The binder covered a largely helical surface of the RNA-binding protein KhpA from unclassified Candidatus Dependentiae. Leucines, methionines and a tyrosine lay on this surface alongside polar and charged side chains.

Target sequence: MIKDLVEYTIKKIVEEPEKVSVIETQEGKRIVLEVRVASVDVGKVIGKEGRTIKALRNMVSALSEKDSEFLLDVVEAK

Starting minibinder, 71 residues: SEEEEIEALEALIESAEARIEATGAEDEESEQLKKLLRFLRRQVREIKRTGDGSNLPLPRAMAEAVVEYMS

Predicted starting complex, target first:
Amino acid sequence: MIKDLVEYTIKKIVEEPEKVSVIETQEGKRIVLEVRVASVDVGKVIGKEGRTIKALRNMVSALSEKDSEFLLDVVEAK
Amino acid sequence: SEEEEIEALEALIESAEARIEATGAEDEESEQLKKLLRFLRRQVREIKRTGDGSNLPLPRAMAEAVVEYMS
């Protein structure tokens, strides 16, 4: 659910939605969401002064259970 | 206008809430979706309070994502 919602949200704000993917990896009690976007879209996902990536992290935090830790990173798809 | 964008976002949130309620589901997924929609309503209230709607496209994208997830 959280992975899908992040993916759907990112696809609505980027130039190349077909290159968006979200990879979920569990590292102990931590879940890492790696958002992959086209290089032209990296800046859009980060946003001015990091405002967009911070808001995405806040959304994930609001959906997380108390004992769960989520990390959200953005990388270029290649 | 910003006012029209806020109204559209509120309508999306209301539509998503109505869809969850119509399912009658009380599972964990429904509760998490309700939490997200409450988060989005707080974002709308903050925008109205400050008059700063510069980030409206993101909460709108989040609301649209909820509707898409439920489709």

At the start, binder helix 2 lay against target M1, N58, M59, A62 and L63. Helix 3 reached from target T52, A55 and L56 across to L5, Y8, T9 and K12. Each mutant was made from the best design so far, called the parent, and compared with it. However plausible they seem, all structures and binding effects here were computed, not measured.

## L33G

The swap was L33G, and the binder's predicted hold on the target became far looser. In the parent, L33 of helix 2 rested against target M1. With glycine there, the binder could not be placed reliably on the target. Glycine removes the nonpolar side chain and also favors helix unwinding, and either could have contributed. The parent was kept.

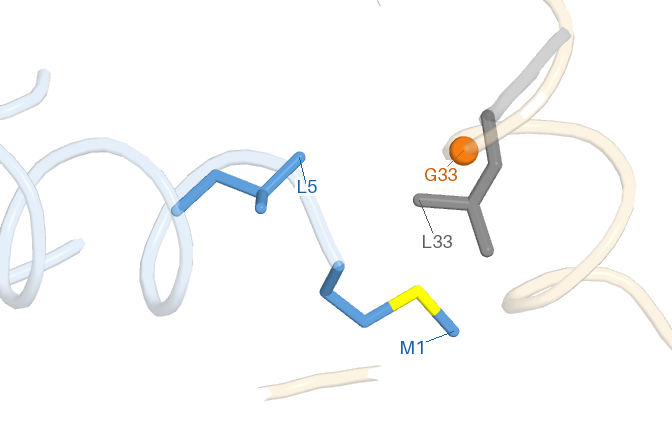
Binder swap L33G, with the old side chain in gray, the new residue in orange, and target M1 and L5 in blue. Each close-up shows one of several predicted models, with close polar atoms joined by dashes; the text goes by what most predictions agree on, which may be fewer bonds.

## K35R and N55M

Modeling suggested that, with K35R and N55M together, the binder gained affinity. K35 had only grazed target A62, whereas R35 hydrogen-bonded to the backbone of A62 and S64, a role that suits arginine's broad guanidinium group. Binder position 55 traded glancing contact with target T52 and A55 for packing against R51, and binder Q32 gained packing on target L63. This mutant alone could not divide the credit between the swaps. Both were carried forward.

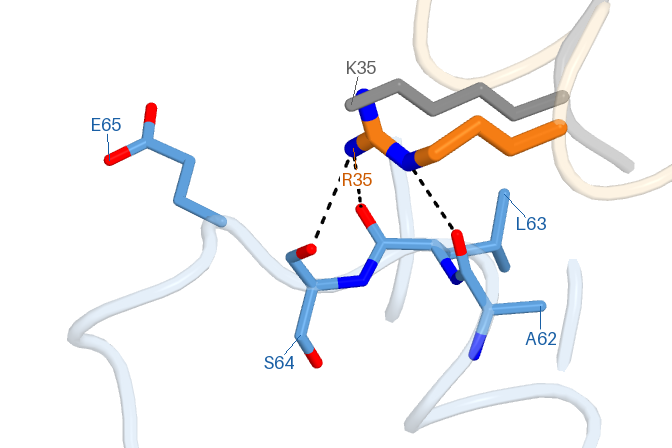
Binder swap K35R beside target A62, L63, S64 and E65.

## E29K

With E29K, binding was expected to fall far below that of the parent. E29 had lain against target M1, but lysine found no lasting partner and the binder shifted. Helix 3 picked up contacts with target L5, T9 and K12, while binder Q32 lost target L63 and binder L33 lost target M1. A positive charge may have been unwelcome near the target's amino terminus. The swap was dropped.

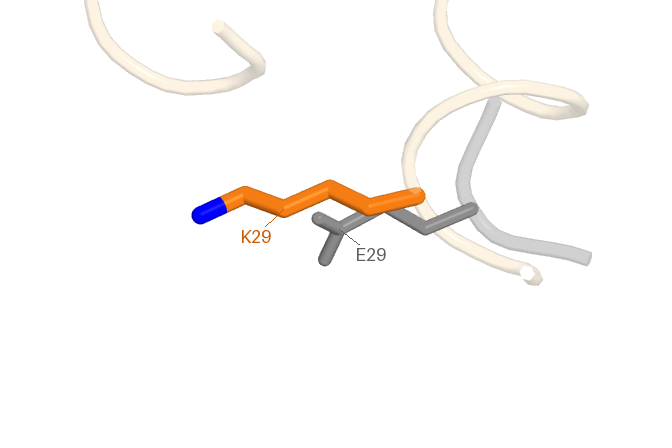
Binder swap E29K, with the old binder laid onto the new pose and no target residue near enough to draw.

## L36M and A65P

When L36M and A65P were made together, predicted binding went down sharply. Binder L36 had covered target M59 and L63, and binder A65 had sat against target L5 and Y8. The mutant had no dependable bound arrangement. Proline, which lacks the backbone hydrogen that a helix uses for bonding, was the likelier cause, although neither swap was tested alone. Both were discarded.

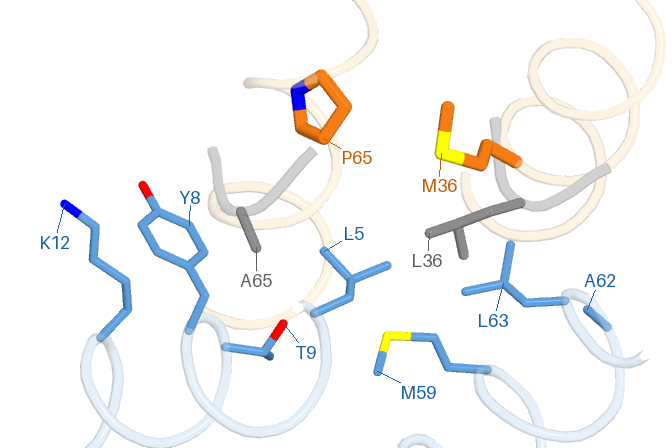
Binder swaps L36M and A65P among target residues including L5, Y8, M59 and L63.

## M55N

Following M55N, the binder was predicted to bind about as strongly as before. Restoring the original asparagine reduced the packing on target R51 to a light touch, apparently at little cost. Because this mutant differed from the start only by K35R, it pointed to the arginine as the main source of the earlier gain. The parent kept M55.

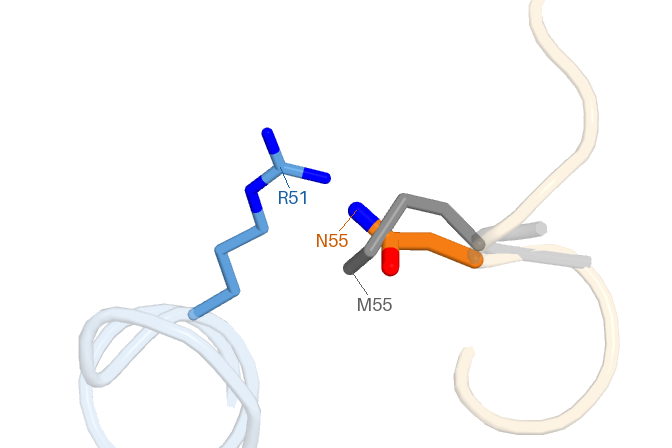
Binder swap M55N next to target R51.

## A61E

The change was A61E, and its computed effect was a much looser hold. Alanine on helix 3 had fitted against target T9 and K12, while glutamate lay against K12 and I13. It formed no salt bridge with the lysine. A larger, charged group probably fitted poorly in this close and partly nonpolar space, and the parent retained A61.

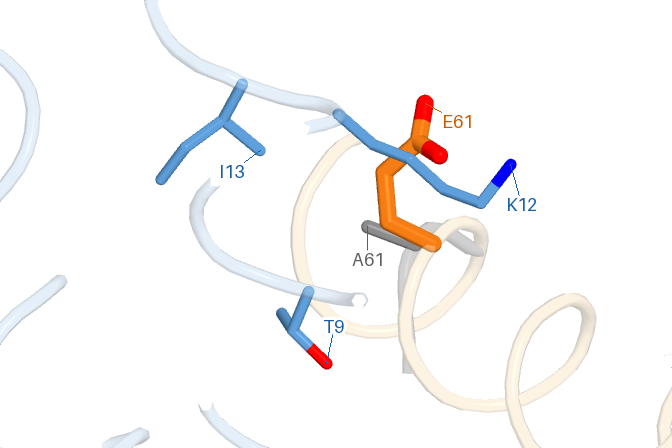
Binder swap A61E with target T9, K12 and I13.

## M62W

Modeling suggested that, upon M62W, the binder lost a great deal of affinity. Methionine had packed against target L56 and M59. Tryptophan kept those partners and also reached L5, V6 and T9. Elsewhere, binder L40 met target M59, but binder Q32 lost its packing on target L63. The rigid ring may have crowded a site that flexible methionine fitted, so wider contact need not mean a better fit. M62 stayed.

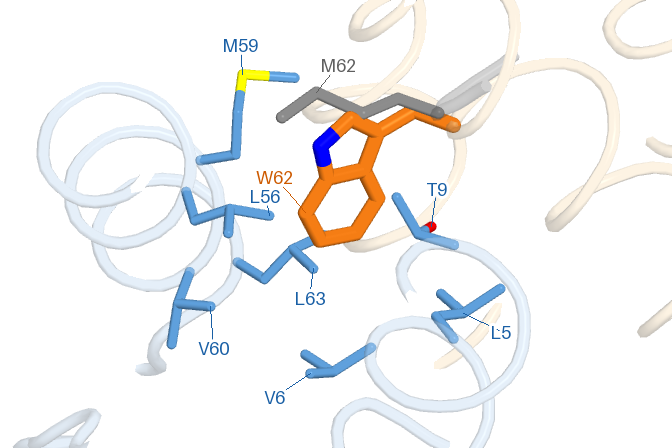
Binder swap M62W among target residues including L5, V6, T9, L56 and M59.

## L58D

For the L58D mutant, binding was expected to decrease steeply relative to the parent. Leucine had nestled against target T52 and L56, and with aspartate no trustworthy complex emerged. Burying a short carboxylate against a largely nonpolar patch would strip it of water with little in return, which plausibly explained the loss. The swap was not kept.

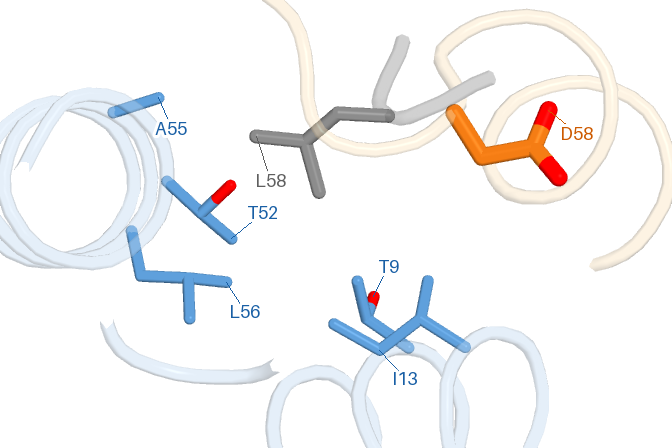
Binder swap L58D facing target T9, I13, T52, A55 and L56.

## D52Y

When D52Y was made, predicted binding stayed about the same. Binder D52, in a loop, had formed a salt bridge with target R51, whereas tyrosine made no persistent contact with the target. Exposed salt bridges often contribute little because water competes for both charges, and that may have applied here. The parent was unchanged.

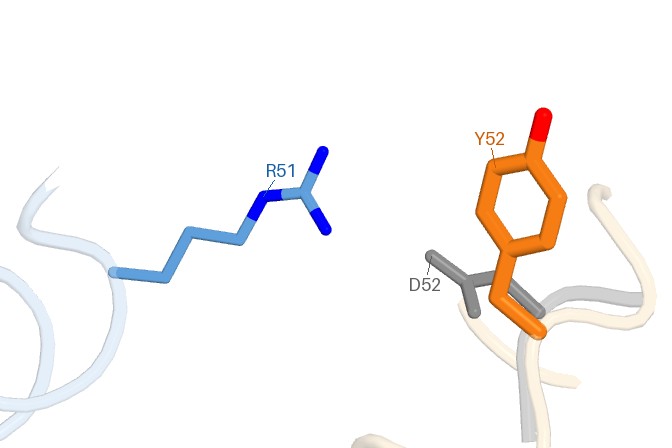
Binder swap D52Y near target R51.

## Q32L

Following Q32L, the modeled binder bound more weakly. Leucine preserved the packing of this helix 2 position against target M1 and L63, but could not make glutamine's hydrogen bond to the L63 backbone. Binder R35 also lost its bond to the backbone of target S64. Polar groups therefore seemed useful at the end of this target helix. Q32 was retained.

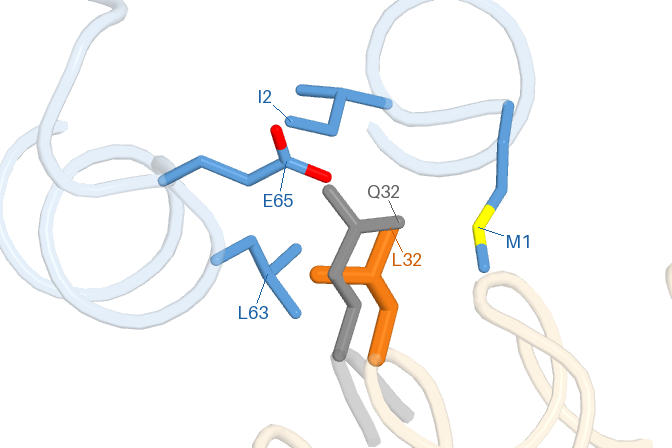
Binder swap Q32L with target M1, I2, L63 and E65.

## E68A

The swap was E68A, and the predicted hold became tighter. Both glutamate and alanine lay against target Y8, and the starting design's salt bridge from E68 to target K12 was already absent in the parent. The contacts thus did not explain the gain. Alanine's preference for helices, or the removal of charge beside the aromatic ring, might have helped. This mutant became the parent.

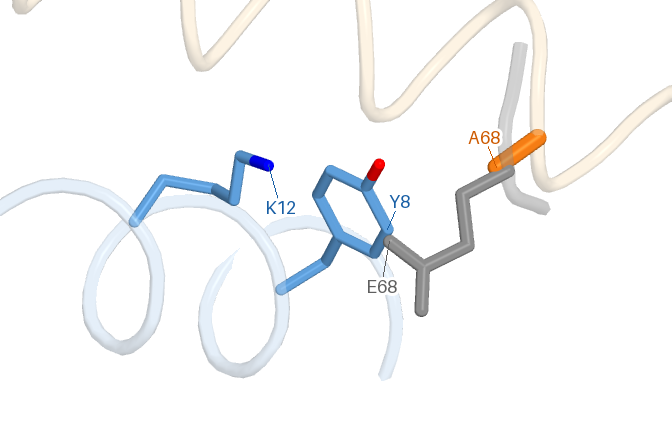
Binder swap E68A beside target Y8 and K12.

## P59F

Modeling suggested that, upon P59F, the binder gained affinity. Proline had made no regular contact with the target, and phenylalanine only brushed target A55, while binder F39 lost its packing on that residue. So little new contact hardly accounted for the result. Removing a proline may instead have steadied helix 3. The swap was carried forward.

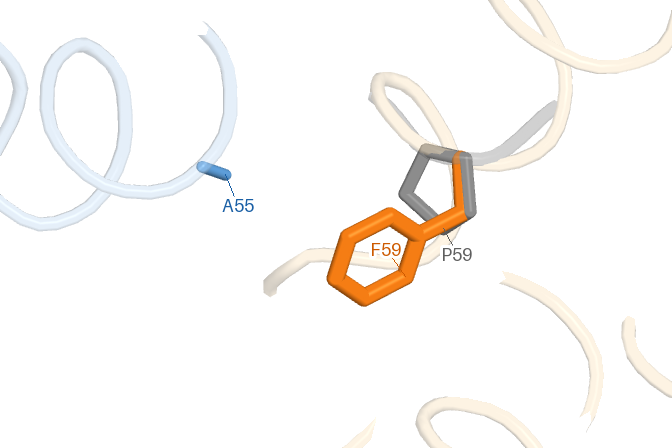
Binder swap P59F near target A55.

## L36I and M55D

With L36I and M55D, binding was expected to drop far below the parent's. Isoleucine still met target M59 and L63, and D55 replaced packing on target R51 with a salt bridge. Contacts rearranged around binder F39 and L58, and binder R35 lost its bond to target S64. Isoleucine's branching near the backbone might have disturbed helix 2, or aspartate might have suited helix 3 poorly. The effects could not be separated, and neither swap was kept.

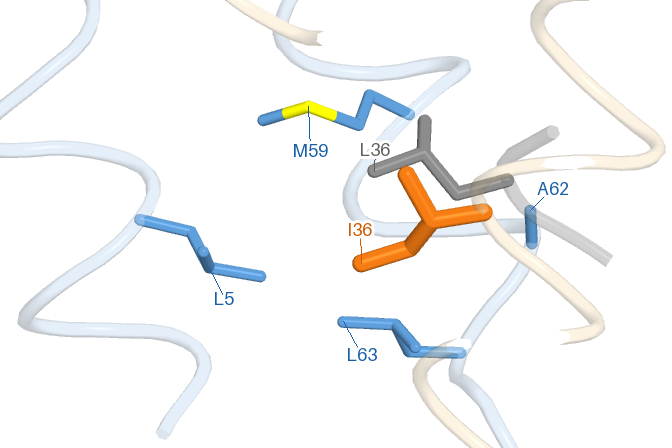
Binder swap L36I with target L5, M59, A62 and L63.

## L33Y and M55F

When L33Y and M55F were introduced, computed binding went down. Each ring extended an existing contact: Y33 reached target L5 as well as M1, and F55 reached target T52 as well as R51. Despite other gains, packing was lost between binder R35, L58 and M62 and target A62, T52 and A55, respectively. Either ring could have displaced its neighbors. The parent stood.

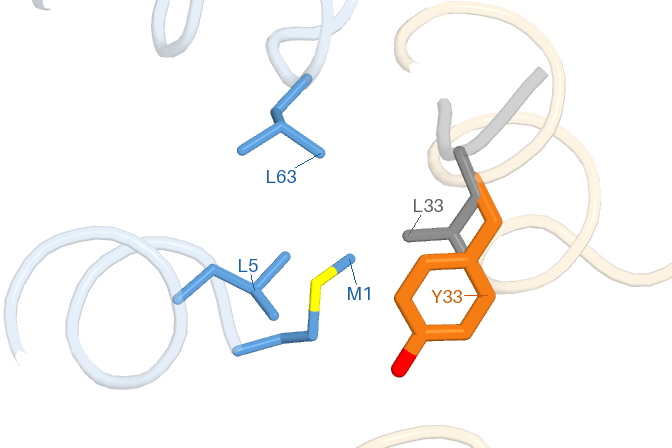
Binder swap L33Y against target M1, L5 and L63.

## F39Y

Following F39Y, the binder was predicted to bind about as well as before. Either ring on helix 2 rested against target N58, and the added hydroxyl gained no hydrogen bond to the target. It could probably remain in water, neither helping nor hindering. The parent kept F39.

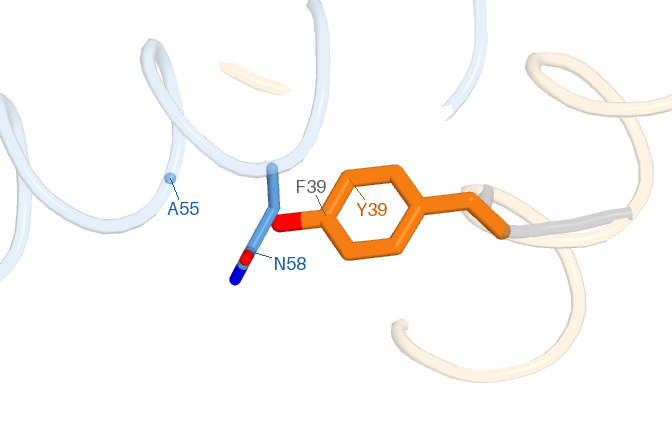
Binder swap F39Y beside target A55 and N58.

## E29Q and A61G

The swaps were E29Q and A61G, and the predicted hold was essentially neither tighter nor looser. Glutamine preserved the contact with target M1. Glycine only skimmed target Y8, T9 and K12, where alanine had packed against T9 and K12. Binder M62 gained target T9, while binder E64 lost target Y8. Unless the swaps offset each other, position 29 did not need a negative charge, and position 61 tolerated shrinking better than a larger, charged residue. Neither was carried forward.

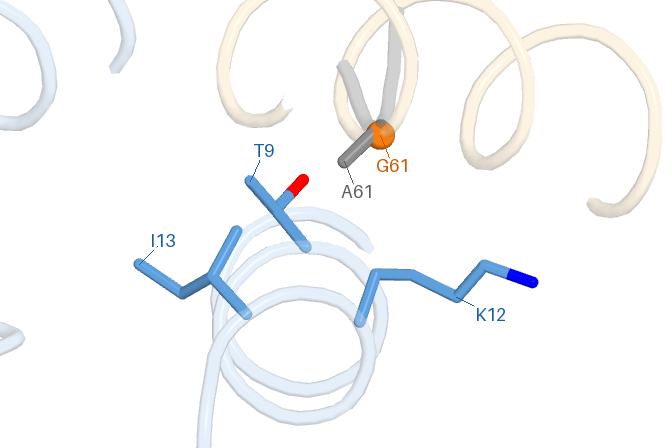
Binder swap A61G with target T9, K12 and I13.

## The resulting design

The best design overall carried K35R, N55M, P59F and E68A. It was predicted to bind far better than the start, and its interface was modeled with confidence.

Final sequence: SEEEEIEALEALIESAEARIEATGAEDEESEQLKRLLRFLRRQVREIKRTGDGSMLPLFRAMAEAVVAYMS

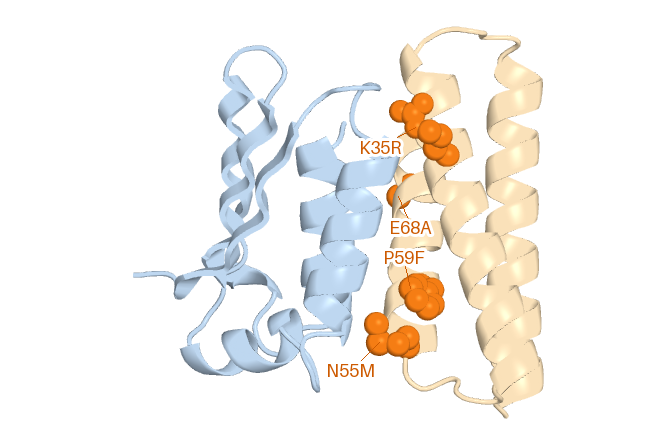
The whole final complex, with the target in pale blue, the binder in pale orange and side chains that differ from the start as orange spheres.

The predictions favored a binder that covered KhpA with nonpolar side chains of moderate size: L33 on target M1, L36 on target M59 and L63, L58 on target I13 and T52, and M62 on target A55, L56 and M59. Small residues suited binder positions 61, 65 and 68, which faced target L5, Y8, T9 and K12. The evidence for positions 36 and 65 came only from paired swaps. At the edge, the favored binder residues were the hydrogen-bond donors Q32 and R35, which reached the target backbone from A62 to S64. Phenylalanine was preferred to proline at binder position 59, whereas individual contacts with target R51 appeared dispensable.

The changes to avoid in the binder, as predicted, were lysine at 29, glycine at 33, an acidic residue at 58 or 61, tryptophan at 62 and probably proline at 65. Overall, the models favored intact helices with closely fitting nonpolar side chains, bordered by hydrogen bonds to the target's backbone.